Mutating a minibinder against a Rieske protein

The target is a Rieske-family iron-sulfur cluster-binding protein from Vulgatibacter, possibly just one domain of it: MATNSTLVRLGTPDLAEGELRGYEPEGGRLVCLAKVDGAYLAVDDWCNHAGCLLSAGWIERREGRPMVVCPCHEIGFDLETGKNLVAPEICGDQQAFRVVEEGGILFAEIAEREER

The starting design is a 67-residue helical minibinder: SEEREFRRALSEAYRRIMVLLEAGRAREGIELFDEFFDRHEGVLTEDVRRKKEFQRRIFERRLAESL

Co-folded model of the target and the binder:
């Protein structure tokens, strides 16, 4: 247990490959969940550029990387790391969340600390 | 393609919606959101419908809390 982190409940693992779905877990941040190559990936749903929700966008693969594309200005963020590898000069990275499955339910691991 | 054209239209609509929200014209922004999805009803998949319902609820809460 590194820092203060919380598992927030998302729901059953019922996304199809390539789908995005937004979640508003109790006490947590908004979470954008994606299913890519059979695995669940999650990032903060609030786009750091203009505050749109990434879950309203779509998934693209660029240079082998699964990216979520914000619908507002089409900035892409790496779904595995949250990094804005396309236009880092425009806005920062999204926070990526570890996804765990317990008892047939998906959870996102969200760090509660904010430092800097 | 039809999907590519929809994505382009969606991005344009969201940009306009966000400009209105940032200008404090929340009701106008939500009306534009609703008009866009009503106009595109015939091409919405179930996934897109779920996404738009989620997005609308969040916009409404966010705006109510900002005042």
């Amino acid at each position: 247990m590194a820092t203060n982190s919380t598992l927030v409940r998302l729901g059953t693992p019922d996304l199809a490959e390539g789908e995005l779905r937004g979640y508003e877990p109790e006490g947590g941040r908004l979470v954008c969940l994606a299913k890519v190559d059979g695995a669940y990936l999650a990032v903060d749903d609030w786009c750091n550029h203009a505050g749109c929700l990434l879950s309203a966008g779509w998934i693209e693969r660029r240079e082998g990387r699964p990216m979520v594309v914000c619908p507002c200005h089409e900035i892409g963020f790496d779904l595995e790391t949250g990094k804005n590898l396309v236009a880092p000069e425009i806005c920062g990275d999204q926070q990526a969340f570890r996804v765990v499955e317990e008892g047939g339910i998906l959870f996102a691991e969200i760090a509660e600390r904010e430092e800097r | 393609s039809e999907e590519r054209e929809f994505r382009r239209a969606l991005s344009e609509a969201y940009r306009r919606i966000m400009v209105l929200l940032e200008a404090g014209r929340a009701r106008e922004g939500i009306e534009l959101f609703d008009e866009f999805f009503d106009r595109h009803e015939g091409v919405l998949t179930e996934d897109v419908r779920r996404k738009k319902e989620f997005q609308r609820r969040i916009f409404e809460r966010r705006l109510a809390e900002s005042l």

The site has two adjoining parts. The binder's first helix lies against the target's Trp58 and the stretch from Pro71 to Glu74. Its third helix crosses the strand from Glu19 to Tyr23 and reaches Leu30, Trp46 and Leu53, and both helices touch Ala56. All structures here are predictions, and each binding outcome comes from scoring their interfaces, with nothing measured. Every mutant is made from, and compared with, the best design so far, called the baseline.

1. Binder glutamine 55 to histidine. The glutamine, on the third helix, rests against the target's Leu53 and Ala56. Computed binding goes down, and the mutant cannot be placed reliably. A rigid ring may need more room than this spot offers.

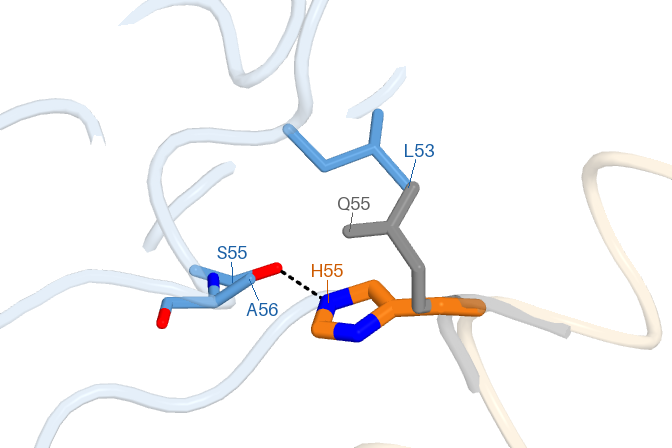
Glutamine 55 to histidine near target Leu53, Ser55 and Ala56, with the old side chain gray, the new one orange and target residues blue. In every panel, a dashed line is a polar contact in that particular model; the discussion ignores those that don't recur across predictions.

2. Arginine 7 to alanine and serine 11 to isoleucine, both on the first helix. Arg7 lies on the target's Trp58, while Ser11 hydrogen-bonds to Glu74 and the backbone of Pro71. The pair is disfavored by the calculation, and its position is uncertain. Isoleucine cannot make the serine's bonds and alanine offers the tryptophan little surface, so either could be responsible.

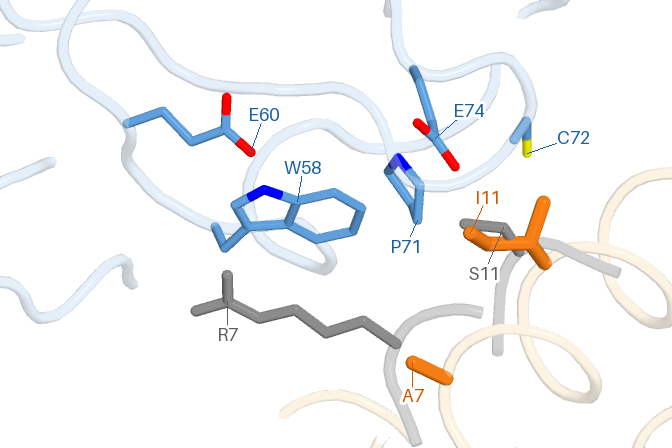
Arginine 7 to alanine and serine 11 to isoleucine, with target Trp58, Pro71 and Glu74.

3. Arginine 15 to glutamine and phenylalanine 54 to methionine. Arg15 touches the target's Cys72 and His73 and bonds to the Cys72 backbone, and Phe54 covers Gly22, Tyr23 and Leu53. The mutant scores below the baseline, with no dependable pose. Methionine may cover that surface less well than a flat ring, though the shorter side chain at 15 could also matter.

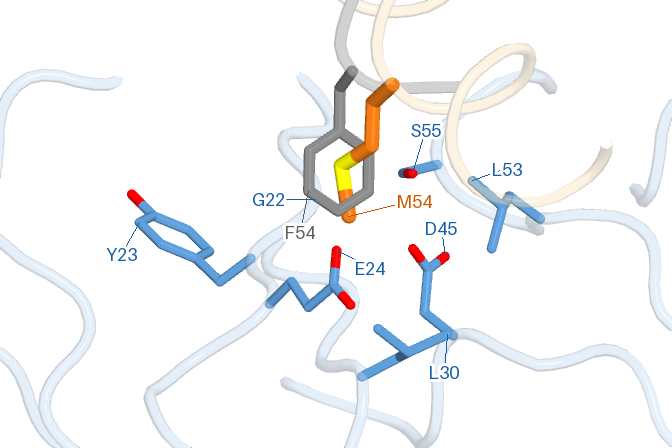
Phenylalanine 54 to methionine, with target Gly22, Tyr23 and Leu53.

4. Lysine 51 to leucine. This third-helix lysine leans on the target's Leu20 and donates a hydrogen bond to the backbone of Gly57. The modelled interaction gets weaker, and no clear binding mode emerges. Leucine has no polar group, so it probably leaves the nearby target backbone without a partner.

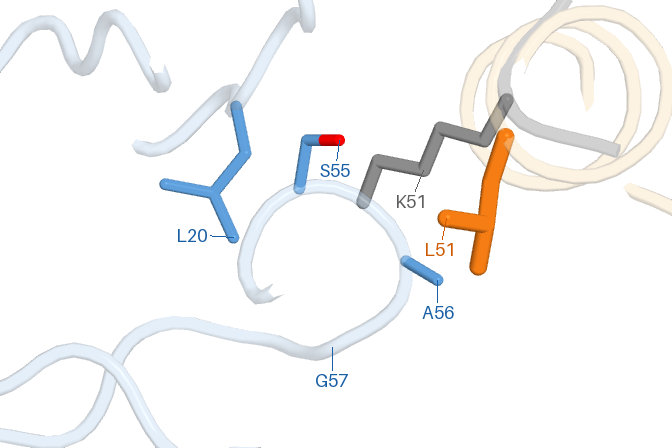
Lysine 51 to leucine, overlaid on the baseline pose, with target Leu20 and Gly57.

5. Arginine 7 to asparagine. The arginine's contact is with the target's Trp58. The predicted effect is positive, and this mutant becomes the baseline. Asn7 still lies against the tryptophan, and on the other helix Phe54 picks up the target's Glu24. A long, charged side chain seems unnecessary here, although the contacts do not show why the smaller amide does better.

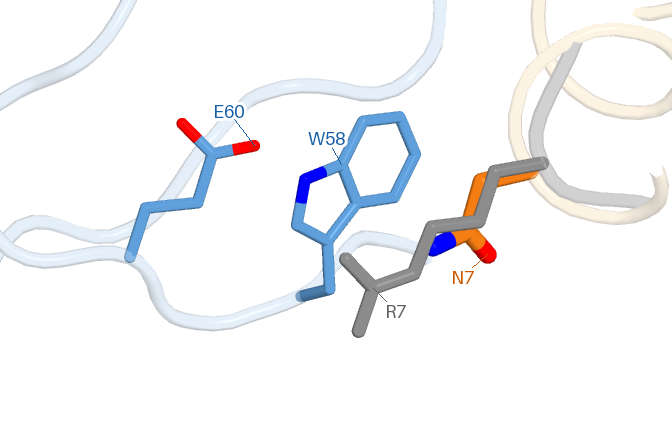
Arginine 7 to asparagine, with target Trp58 and Glu60.

6. Glutamate 22 to tryptophan and phenylalanine 54 to leucine. The binder's Glu22 only grazes the target's Ala50, whereas Phe54 now spans Gly22, Tyr23, Glu24 and Leu53. Computed binding goes down sharply, and the complex is poorly defined. Losing the broad aromatic contact is a plausible cause, but a bulky tryptophan at the rim may add to the cost.

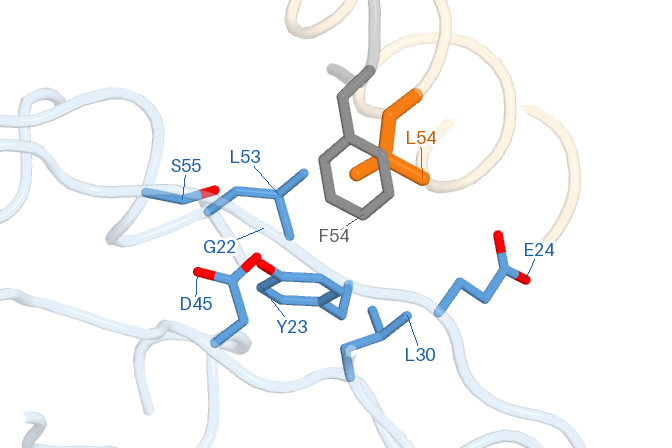
Phenylalanine 54 to leucine, with target Gly22, Tyr23, Glu24 and Leu53.

7. Methionine 18 to leucine and aspartate 47 to leucine. Met18 sits against the target's Cys52 and Cys72, and Asp47 touches Glu19, bringing two negative charges together. The modelled interaction gets weaker, with no trustworthy placement. Branched leucine may fit the cysteines less well than flexible methionine, or may be ill suited to the polar surroundings of position 47.

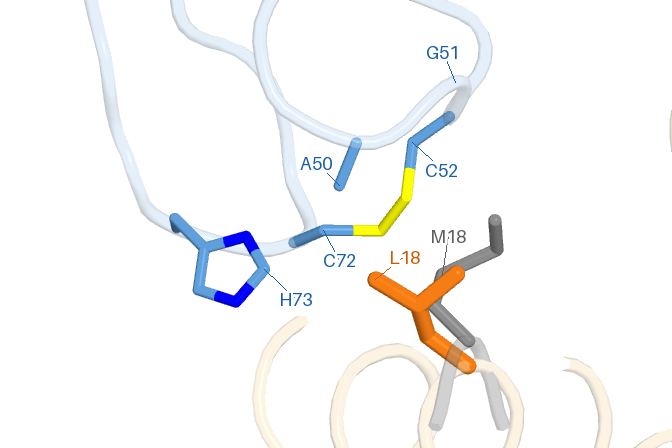
Methionine 18 to leucine, with target Ala50, Cys52 and Cys72.

8. Serine 11 to tryptophan and tyrosine 14 to arginine. Ser11 bonds to the target's Pro71 backbone and touches Glu74, and Tyr14 nestles against Ala56, Pro71 and Cys72. This mutant scores far below the baseline and has no settled pose. One mutation puts a large ring where a hydroxyl fitted, and the other puts a charge on a mostly nonpolar patch. Either could disrupt the first helix's fit.

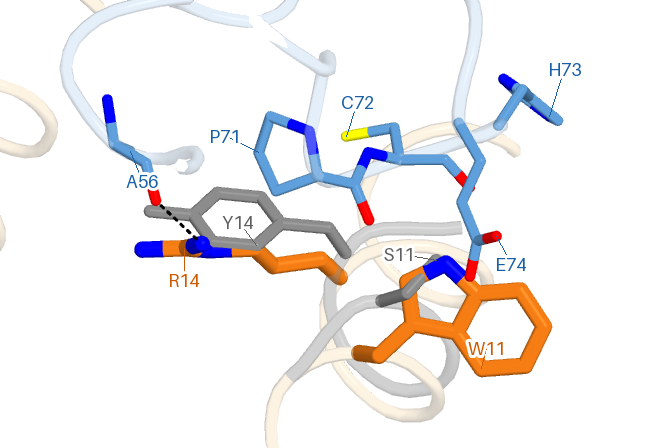
Serine 11 to tryptophan and tyrosine 14 to arginine, with target Ala56, Pro71, Cys72 and Glu74.

9. Leucine 10 to tyrosine. In the baseline, this first-helix leucine just brushes the target's Ala56 and Pro71. The predicted effect is strongly negative, and the binder's location becomes uncertain. Light contact need not mean spare room: the longer, stiffer tyrosine may crowd the target or disturb the binder's own packing.

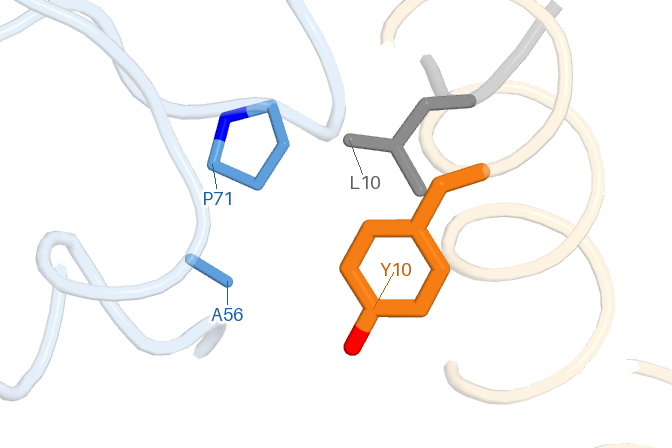
Leucine 10 to tyrosine, with target Ala56 and Pro71.

10. Phenylalanine 54 to isoleucine and isoleucine 58 to valine. Phe54 lies over the target's Gly22 to Glu24 and Leu53, and one turn along, Ile58 meets Leu30, Trp46 and Leu53. The calculation heavily disfavors the pair and yields no reliable complex. Both side chains shrink, which probably leaves the hydrophobic patch around Leu53 underfilled, though their shares cannot be separated.

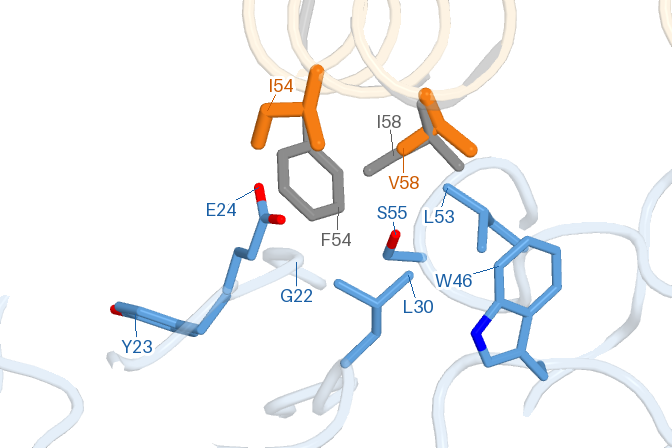
Phenylalanine 54 to isoleucine and isoleucine 58 to valine, overlaid on the baseline pose, with target Tyr23, Leu30, Trp46 and Leu53.

11. Glutamate 22 to lysine. The glutamate sits at the edge of the interface, making only slight contact with the target's Ala50. Computed binding goes down, and the pose is left in doubt. So faint a contact does not explain the cost of reversing the charge.

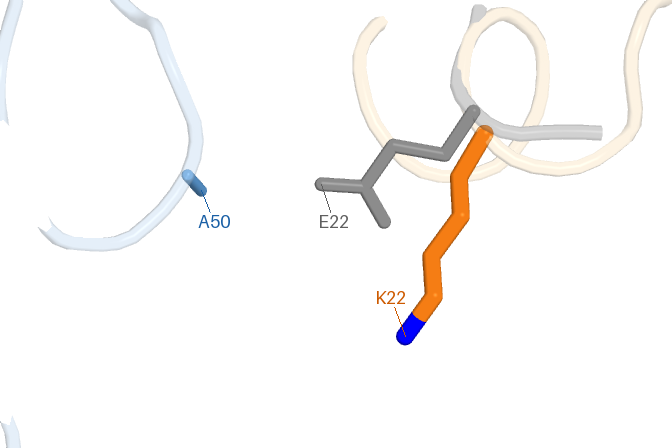
Glutamate 22 to lysine, with target Ala50.

12. Phenylalanine 54 to glutamine. The ring covers the target's Gly22, Tyr23, Glu24 and Leu53. The modelled interaction gets much weaker, with no convincing arrangement of the two chains. Here the mutation stands alone, so the loss belongs to position 54. Glycine has no side chain, and a flat, nonpolar ring can probably lie over it in a way that a polar amide cannot.

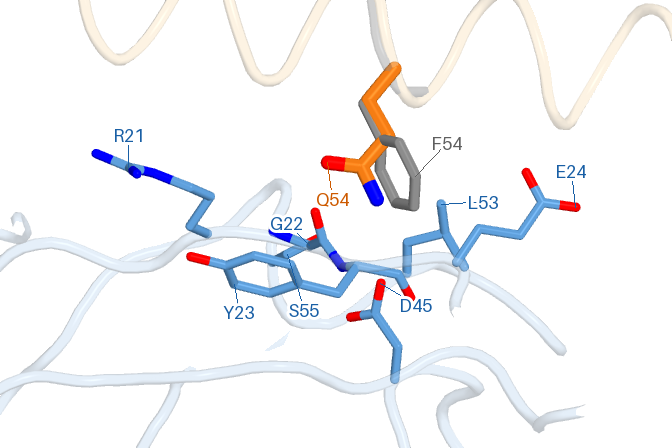
Phenylalanine 54 to glutamine, overlaid on the baseline pose, with target Gly22, Tyr23, Glu24 and Leu53.

13. Lysine 51 to arginine. The lysine's contact in this baseline is its hydrogen bond to the target's Gly57 backbone. The mutant scores far below the baseline and cannot be positioned with confidence. Since arginine keeps the charge and can still donate hydrogen bonds, the likelier problem is the size and shape of its guanidinium group.

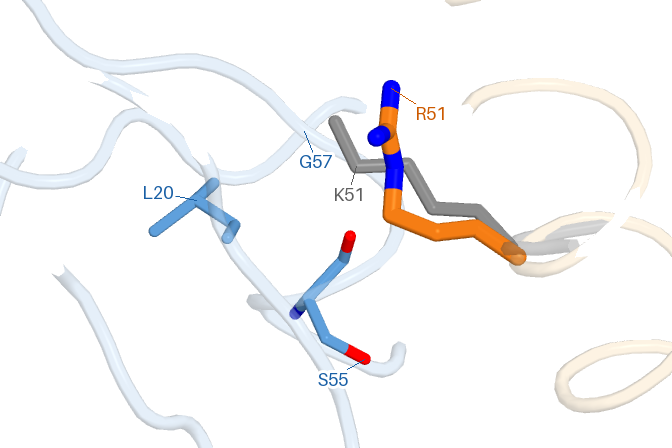
Lysine 51 to arginine, overlaid on the baseline pose, with target Leu20, Ser55 and Gly57.

14. Tyrosine 14 to phenylalanine. The tyrosine sits against the target's Ala56, Pro71 and Cys72. The predicted effect is negative, and the binding mode is unclear. Only the hydroxyl is removed, which suggests that it contributes, although the baseline shows no hydrogen bond from it to the target to explain this.

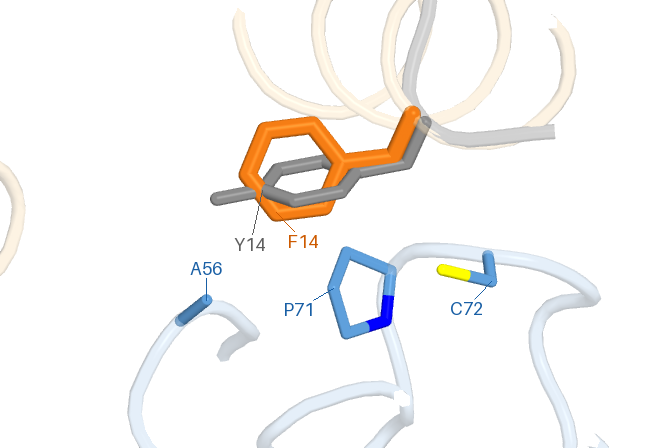
Tyrosine 14 to phenylalanine, with target Ala56, Pro71 and Cys72.

15. Aspartate 47 to asparagine. The aspartate, on the third helix, presses against the like-charged Glu19 of the target. The mutation is favored by the calculation and is carried forward. Asn47 keeps the contact with Glu19, and the binder's Leu10 now settles against Trp58 and Pro71. The likely gain is relief of charge repulsion by a side chain that retains its shape and polarity.

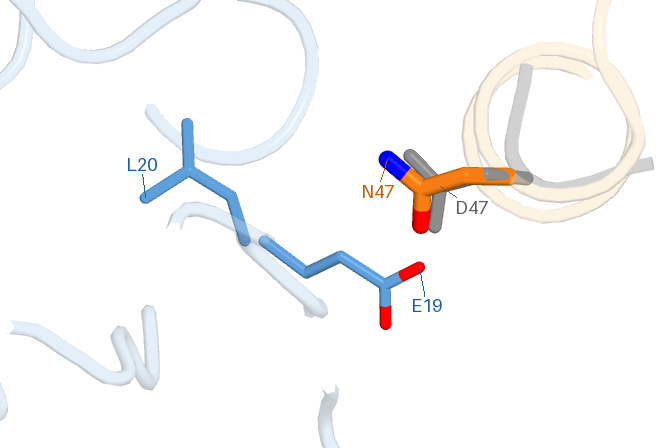
Aspartate 47 to asparagine, with target Glu19 and Leu20.

16. Leucine 21 to arginine and lysine 51 to glutamine. The binder's Leu21, on the first helix, has no consistent target contact, while Lys51 touches Leu20 and Ala56 and bonds to the Gly57 backbone. Computed binding goes up, and both mutations join the baseline. The new arginine hydrogen-bonds to the target's Ala50 backbone, and Gln51 lies against the target's own Arg21. Elsewhere, binder Arg15 trades its packing against Cys72 and His73 for a salt bridge with Glu74, Met18 reaches Ala50, and Asn47 bonds to the Leu20 backbone. The added bonds may help, as may removing a positive charge near the target's arginine, but neither mutation can take the credit alone.

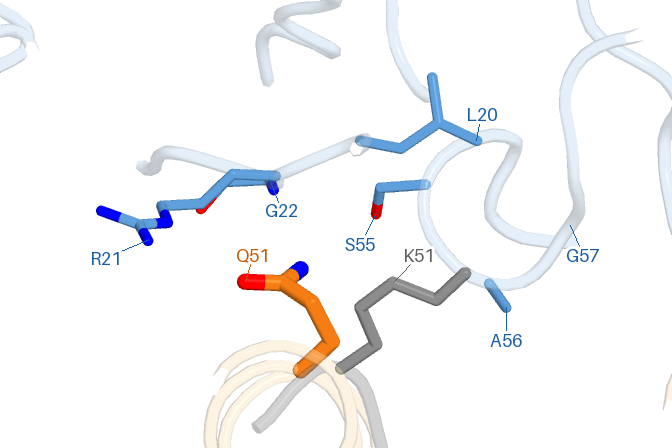
Lysine 51 to glutamine, with target Leu20, Arg21, Ala56 and Gly57.

17. Glutamine 51 to asparagine and glutamine 55 to serine. Gln51 rests on the target's Arg21, and Gln55 on Leu53 and Ala56. The modelled interaction gets stronger, and the pair is kept. Asn51 hydrogen-bonds to the target backbone at Leu20, Gly22 and Ser55, while the binder's new serine only skims Leu53 and Ala56. Phe54 regains its contact with Glu24, and the binder's Arg21 loses its bond to Ala50. The shorter amide seems well placed to reach the backbone, and the small serine may give it room, but the two are tested only together.

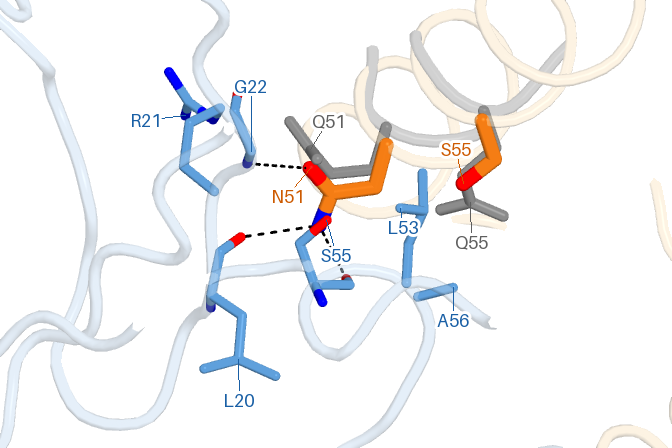
Glutamine 51 to asparagine and glutamine 55 to serine, with target Leu20, Gly22, Leu53, Ser55 and Ala56.

This last mutant is the best design of the run. It carries Asn7, Arg21, Asn47, Asn51 and Ser55, has a confidently predicted interface, and scores far above the start.

Its sequence is: SEEREFNRALSEAYRRIMVLREAGRAREGIELFDEFFDRHEGVLTENVRRNKEFSRRIFERRLAESL

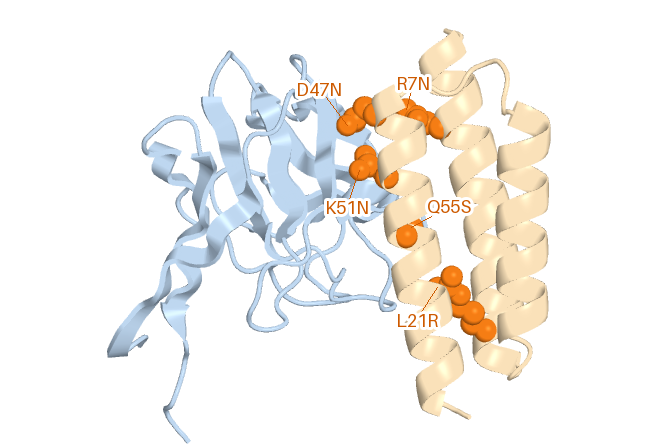
The final complex, with the target pale blue, the binder pale orange and the side chains that differ from the start as orange spheres.

Against this target, the predictions favor a hydrophobic center with compact polar residues beside it. On the binder's third helix, that means Phe54 over the target's Gly22 to Glu24 and Leu53, and Ile58 against Leu30 and Trp46. Neutral amides suit positions 47 and 51, where they bond to the target's backbone, and a small residue is accommodated at 55. Flanking arginines stay in place throughout, with Arg50 ending in a salt bridge to the target's Asp14, Arg61 in one to Glu24, and Arg62 against Trp46.

On the first helix, the predictions favor Asn7 and Leu10 at the target's Trp58, Tyr14 with its hydroxyl intact on Ala56, Pro71 and Cys72, and Ser11 bonding to Pro71 and Glu74. Met18 fits against the cysteines, though it and Ser11 are changed only in double mutants. The binder's Arg21 has no steady target contact in the end, so its value is uncertain.

The calculations argue against replacing the ring at binder position 54, putting a ring at 10 or 55, using leucine or arginine at 51, reversing the charge at 22, and leaving an acid next to the target's Glu19.